# Design review: a minibinder against an Rrf2 family regulator

The target was an Rrf2 family transcriptional regulator from Bacteroidota. Its site was largely helical, with hydrophobic side chains, several lysines and an arginine, plus contributions from loops and the N-terminus.

Target sequence: MISKTAKYAIKAVIYLGLHSSEPKKILTRDMYEQIHVSESYLAKILQVLSRHNIISSIKGRNGGFYLSEENKNHTLMDIVRVVDGGQYVESCVLGISNCNSENPCALHDLVGKGKTEFNRVLEEVTIKKLIASLEDRQVYFPL

The starting binder had 80 residues and met the target with two helices.

Starting sequence: GPNDPNDPVNALLRHSRWYARLLKIAAKVLKRMIKRIARRNPGMSERAKRADRAALRRAQRAHRLWKQMVKLLEDIMKNV

The predicted pose of the binder on its target:
């Protein structure tokens, strides 16, 4: 399942994609209200994303966060993996211990196929494509 | 664009809504199965009953969490 933290991480990446650039870096204090989380919570999310090269950061005067062209080649699934780690990939939605690939119940199989399809969409959608689609729709933060 | 079914935003919203609906149906089906199993096995152990209730609670939780993802995507879309 997509975590609450992964949800806010995706929202933060979208915000940076729509409003930042290399010359126009954004500080945590200038964006946390638009994401609707505390400044400290957002700071932790942005640090994790930066550590894993999903976003870029520069320290000091004129520092802040932005998306490089290389950052934009990441997929939405890359964000989920960085924030949720193995918990998302390994979690069984129903948690039925006796259902597996060799002895699946019909319900487990149906829900598993649905998760697989959603995961495929997350793997196919790059940050670049998502931002381009939102700009084409004239969608900007605040949403 | 917004009318293109292959647009990334449309694909995310469509698949998120579909999966949320799927999880709702799965929880309903599981609830009915648990009731049927209990009726057919009146001597069913308390451990087995707890496992069934826990599975139902997990399915209902999954549905609620996925509805929150749908809401996020809808919120992104409505503030154009």

All structures and binding outcomes here were computed, with no measured affinities behind them. Each step made one or two swaps in the parent, the best binder up to that point.

## 1. Asn10→Thr and Leu72→Lys

This pair was predicted to bind worse and was dropped. In the parent, Asn10 on helix 1 hydrogen-bonded to target Arg137, and Leu72 on helix 2 lay against target Lys7 and Lys11. The variant could not be placed reliably. A lost hydrogen bond or repulsion between lysines may have been responsible.

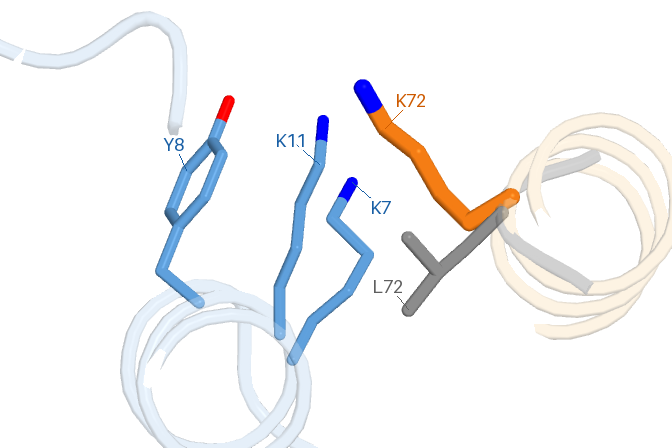
Leu72→Lys laid onto the parent's pose, with the old side chain gray, the new one orange, and target Lys7, Tyr8 and Lys11 blue. Dashes in these pictures mark polar contacts in a single prediction; the text follows the consensus of the predictions, so the two can differ.

## 2. Leu12→Gly

Leu12→Gly reduced predicted binding, so leucine stayed. It had rested on target Leu76 and Val121, and without it the binding mode was uncertain. Glycine probably left a hydrophobic gap and may also have loosened helix 1.

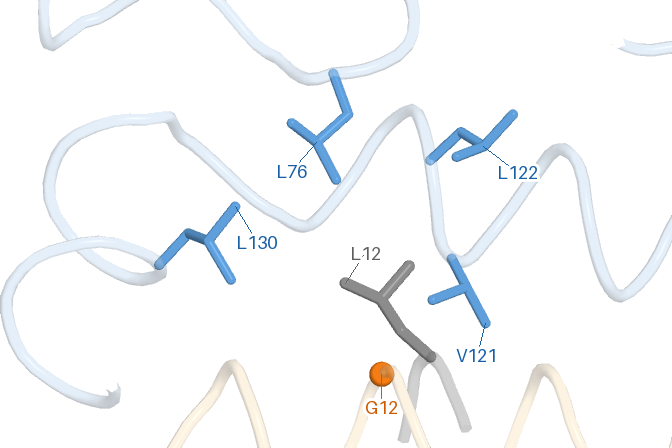
Leu12→Gly laid onto the parent's pose, among target Leu76, Val121, Leu122 and Leu130.

## 3. Met69→Asp

Met69→Asp was computed to be favorable and entered the parent. The methionine on helix 2 had only grazed target Ile2 and Ile10. Aspartate hydrogen-bonded to the target's Ile2 backbone and formed a salt bridge with its Lys7, suggesting that this spot suited a short hydrogen-bond acceptor with a negative charge.

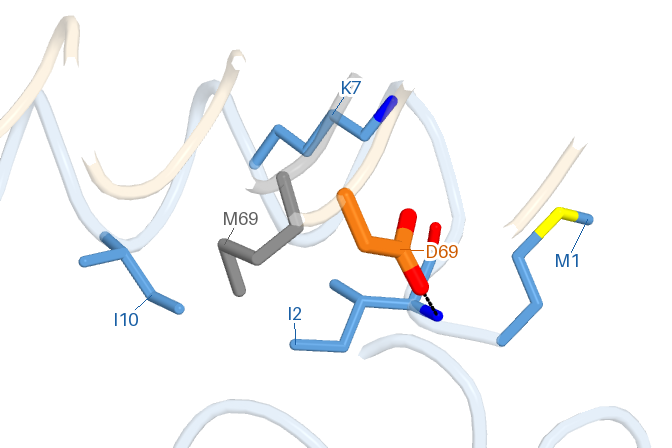
Met69→Asp beside target Met1, Ile2, Lys7 and Ile10.

## 4. Val9→Ile

Predicted binding fell with Val9→Ile, which was not kept. Valine, early in helix 1, touched target Leu134 and Arg137; isoleucine also reached Leu130 and Ser133. The wider contact did not explain the loss, though the extra carbon may have crowded a snug fit.

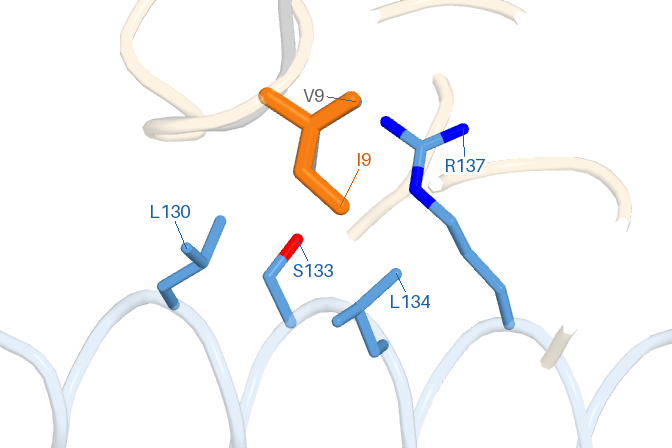
Val9→Ile with target Leu130, Ser133, Leu134 and Arg137.

## 5. Leu23→Glu

The Leu23→Glu variant was predicted to bind far worse and was discarded. Leucine on helix 1 had made only light contact with target Val93 and Val111, yet glutamate left no dependable model of the complex. Burying a charge beside two valines was the likely cost.

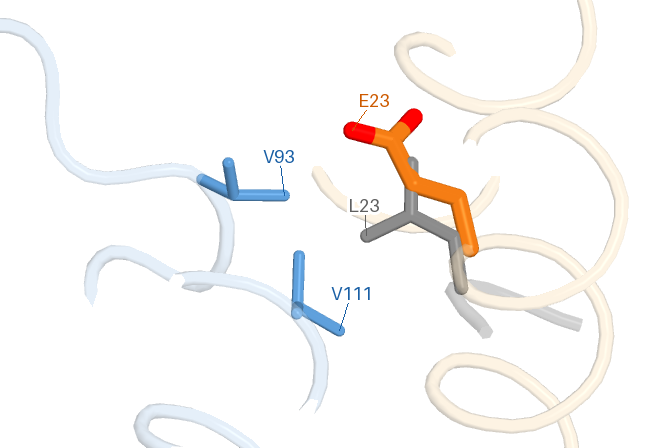
Leu23→Glu near target Val93 and Val111.

## 6. Pro2→Tyr and Tyr19→Gln

These swaps left predicted binding essentially unchanged, and the parent stood. In the binder's opening loop, tyrosine loosened proline's contact with target Arg137. On helix 1, Tyr19 had covered target Val111, Gly114 and Lys115; glutamine stayed against the last two and hydrogen-bonded to the backbone of Val111 and Lys115. Gains and losses may have cancelled.

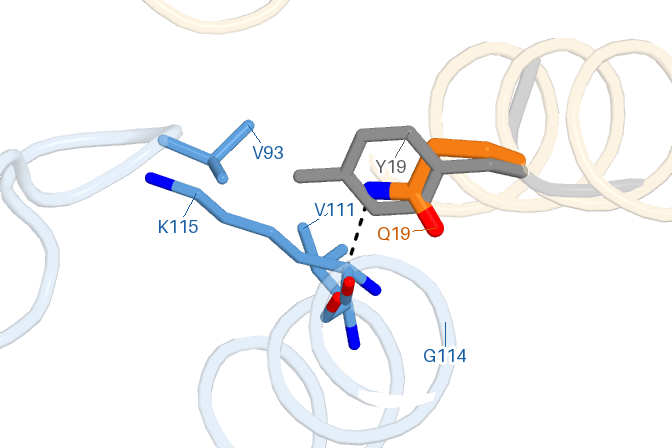
Tyr19→Gln with target Val93, Val111, Gly114 and Lys115.

## 7. Val29→Arg and Ile37→Arg

Together, these helix 1 swaps improved predicted binding, and both were carried forward. Arg29 kept valine's contact with target Leu107, which binder Leu30 now also met. Arg37 brushed target Glu102, whereas isoleucine had no consistent partner. Replacing exposed hydrophobic groups may have helped, but neither swap was tested alone.

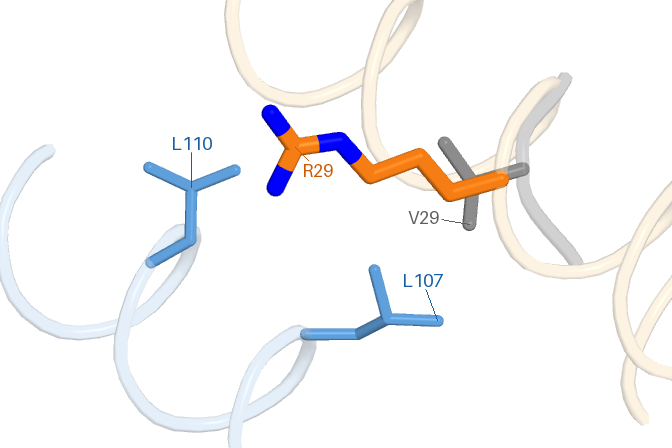
Val29→Arg beside target Leu107 and Leu110.

## 8. Arg37→Lys

Arg37→Lys was computed to be about neutral, so arginine remained. Lysine gave up the faint contact with target Glu102, which suggested that this contact contributed little.

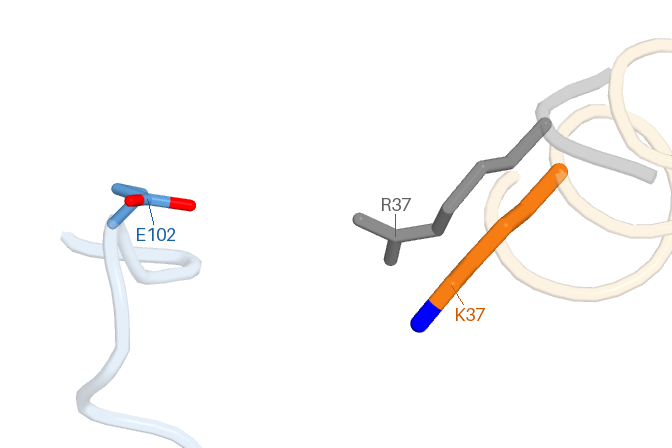
Arg37→Lys with target Glu102.

## 9. Val9→Ile and Tyr19→Phe

The combination was computed to be unfavorable and was set aside. Isoleucine again added target Leu130 and Ser133, while phenylalanine kept tyrosine's partners and added target Val93. Binder Leu12 and Leu73, however, lost target Phe118. Since Val9→Ile had been unfavorable alone, phenylalanine was not necessarily at fault.

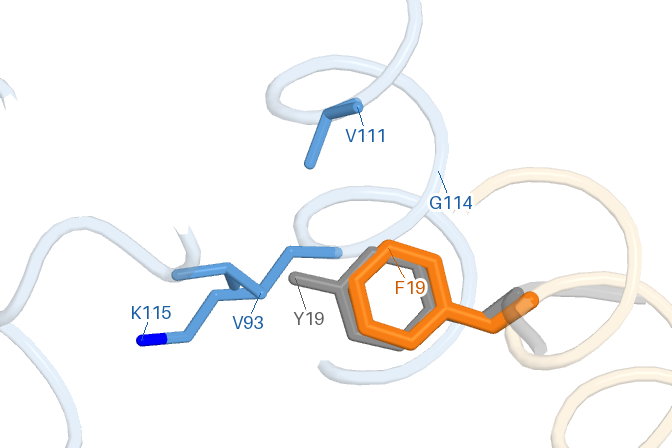
Tyr19→Phe against target Val93, Val111, Gly114 and Lys115.

## 10. Leu72→Asp

With Leu72→Asp, predicted binding improved greatly, and the variant became the parent. Leucine had simply leaned on target Lys7; aspartate held that contact and added a salt bridge. Binder Asp69 and Asp72 now shared one lysine. Charge complementarity was the likely reason, consistent with the poorer result for the pair containing Lys72 in step 1.

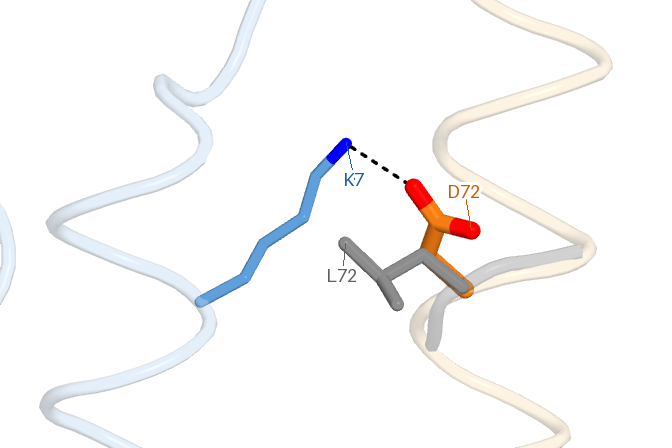
Leu72→Asp next to target Lys7.

## 11. His15→Leu and Ile76→Gln

These swaps sharply reduced predicted binding, and neither was kept. Leu15 retained histidine's contacts with target Phe118 and Val121, but position 76 on helix 2 left target Lys7 and Lys11 for Pro142. The binder shifted, its Leu12 and Ser16 losing target Phe118 and its Tyr19 losing Val111. Either swap could have caused the movement.

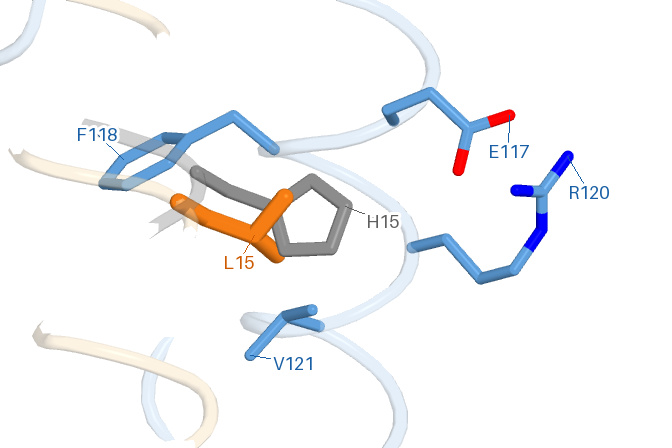
His15→Leu with target Glu117, Phe118, Arg120 and Val121.

## 12. Ile76→Met

The Ile76→Met variant was predicted to bind about as well as the parent, which stayed. Methionine kept target Lys7 and Lys11 and extended to Ile10 and Ile14. The cost of ordering a more flexible side chain may have offset the added packing.

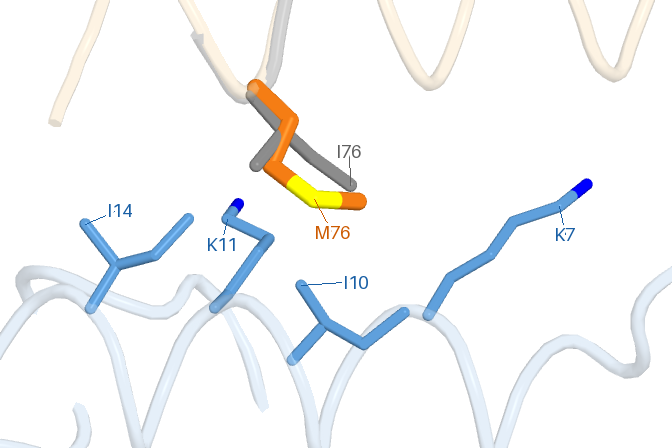
Ile76→Met along target Lys7, Ile10, Lys11 and Ile14.

## 13. Leu23→Phe

Leu23→Phe was computed to be unfavorable and was dropped. Leucine sat against target Val111, while the ring also reached Val93 and Leu94. Binder Ala62 lost target Val93 and binder Leu73 lost Phe118, so the added bulk may have nudged helix 2 away.

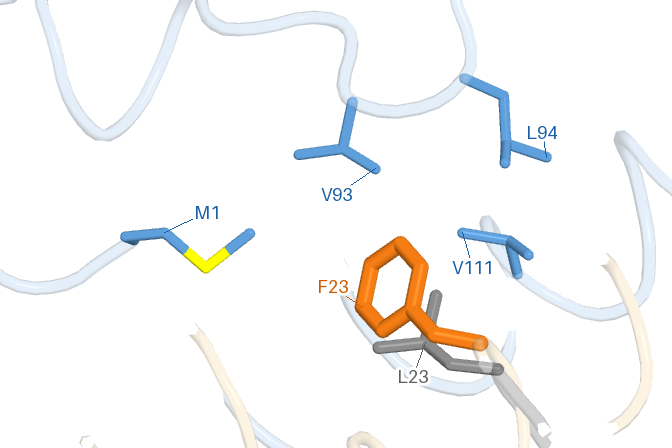
Leu23→Phe among target Met1, Val93, Leu94 and Val111.

## 14. Pro2→Trp

Predicted binding hardly changed with Pro2→Trp, and proline was retained. Proline met target Arg137 and Tyr140, whereas tryptophan met Tyr140 and Phe141, apparently an even trade for the binder's loop.

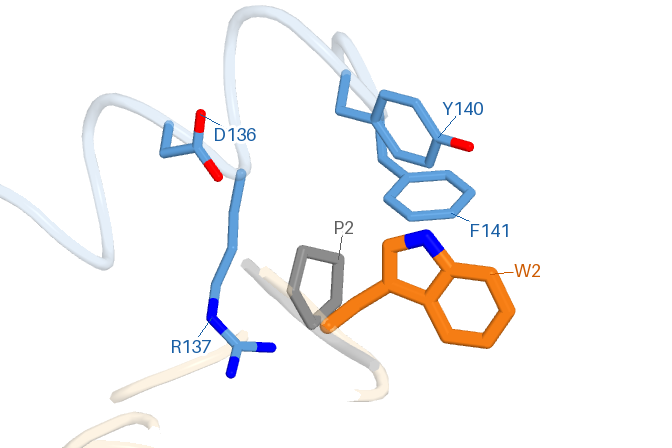
Pro2→Trp near target Asp136, Arg137, Tyr140 and Phe141.

## 15. Asn10→Glu and Ala51→Leu

This pair was computed to be roughly neutral and was not adopted. Glutamate replaced asparagine's hydrogen bond to target Arg137 with a salt bridge, and leucine on helix 2 lost alanine's marginal contact with target Glu102. Binder Asp7 already paired with that arginine, perhaps leaving little for another acid to add.

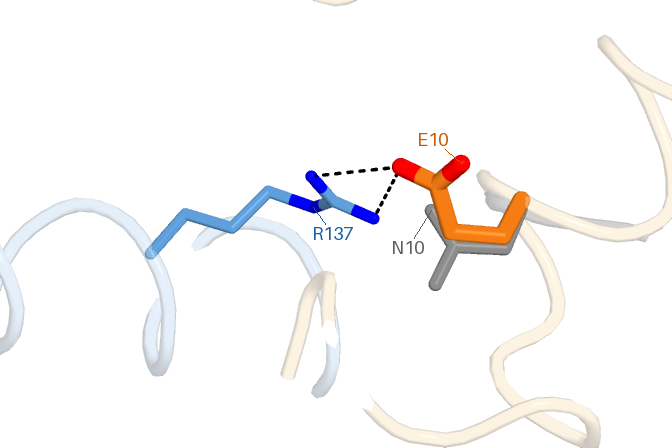
Asn10→Glu facing target Arg137.

## 16. His15→Ala and Ser16→Ala

The double alanine variant was predicted to bind better and became the parent. Both positions still touched target Phe118, and position 15 kept Val121. Binder Trp18 gained target Lys113, Gly114 and Glu117. Alanine's small size and helical preference may have let helix 1 settle closer, though the two swaps were not separated.

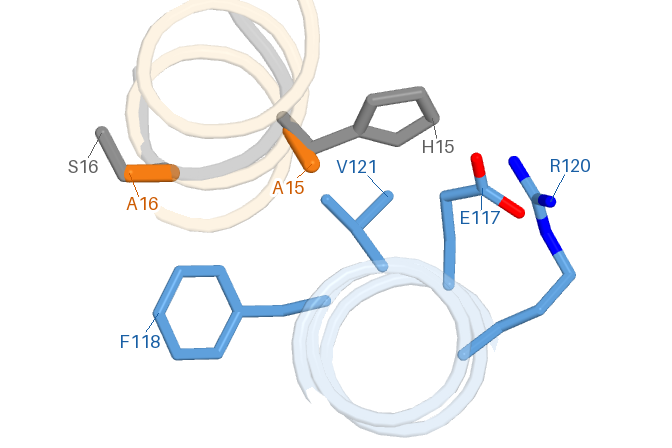
His15→Ala and Ser16→Ala opposite target Glu117, Phe118, Arg120 and Val121.

## 17. Trp18→Phe and Trp66→Met

Replacing both tryptophans left predicted binding about level, so the parent was kept. Phe18 held target Gly114 and Glu117 but lost Lys113; Met66 on helix 2 held target Met1 and Phe118 but lost Ile2. Binder Tyr19 and Leu22 picked up target Phe118 and Lys113, respectively, possibly compensating.

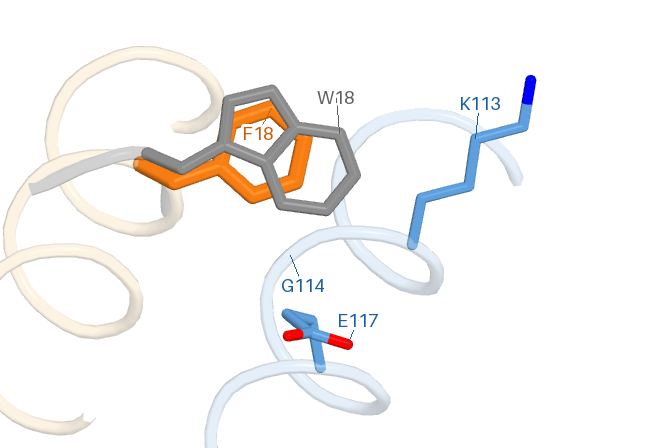
Trp18→Phe over target Lys113, Gly114 and Glu117.

## 18. Asp7→Pro and Leu23→Ala

These swaps were computed to be strongly unfavorable and were discarded. In the opening loop, proline removed aspartate's hydrogen bond to target Ser133 and salt bridge to Arg137, and binder Pro2 and Val9 also lost that arginine. Alanine scarcely reached target Val111, where leucine had engaged both it and Val93. Either loss could have dominated.

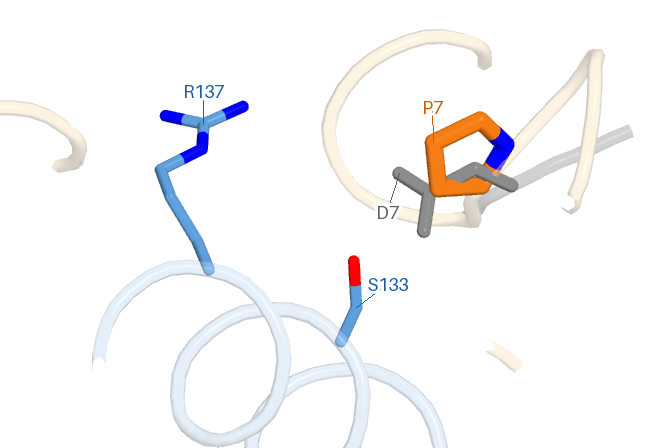
Asp7→Pro beside target Ser133 and Arg137.

## 19. Trp66→Met

On its own, Trp66→Met made no clear difference to predicted binding and was not carried forward. Methionine again kept target Met1 and Phe118 while losing Ile2. Binder Tyr19 gained target Phe118 and binder Leu23 gained Met1, suggesting that neighbors could make up for the smaller side chain.

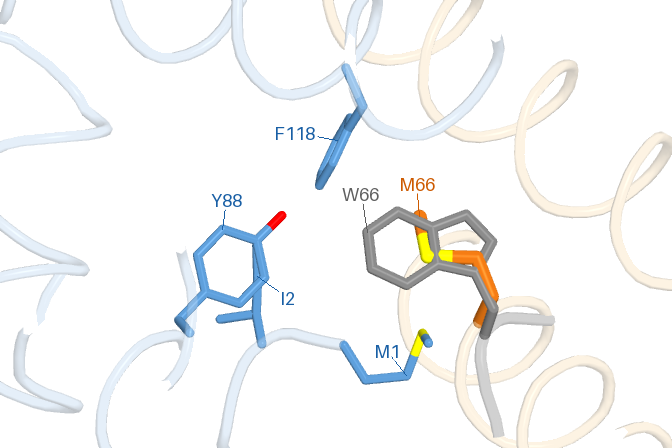
Trp66→Met with target Met1, Ile2, Tyr88 and Phe118.

## The resulting design and the target's preferences

The best design came from step 16 and was predicted to bind far better than the start, with a confidently modelled interface. It carried His15→Ala, Ser16→Ala, Val29→Arg, Ile37→Arg, Met69→Asp and Leu72→Asp.

Final sequence: GPNDPNDPVNALLRAARWYARLLKIAAKRLKRMIKRRARRNPGMSERAKRADRAALRRAQRAHRLWKQDVKDLEDIMKNV

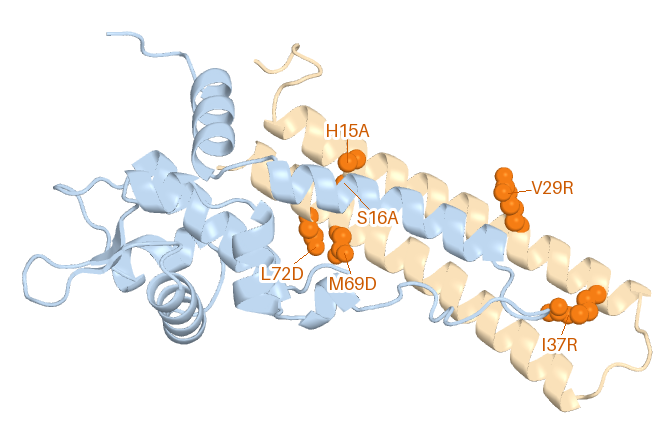
The final complex, with the target pale blue, the binder pale orange and side chains that differ from the start as orange spheres.

The predictions most clearly favored aspartates at binder positions 69 and 72, facing target Lys7. Along helix 1 they favored hydrophobic side chains of matched size: valine at 9, leucine at 12 and 23, and the alanine pair at 15 and 16 over target Phe118. Arginines at 29 and 37 were favored as a pair. Paired swaps also suggested, less firmly, keeping Asp7 against target Arg137 and a hydrophobic residue at 76. Binder positions 2, 18 and 66 tolerated the alternatives tried.

The predictions disfavored glycine at 12, a negative charge or a bulky ring at 23, and isoleucine at 9. Lysine at 72 was also suspect. Larger side chains that merely touched more of the target brought no predicted gain in binding.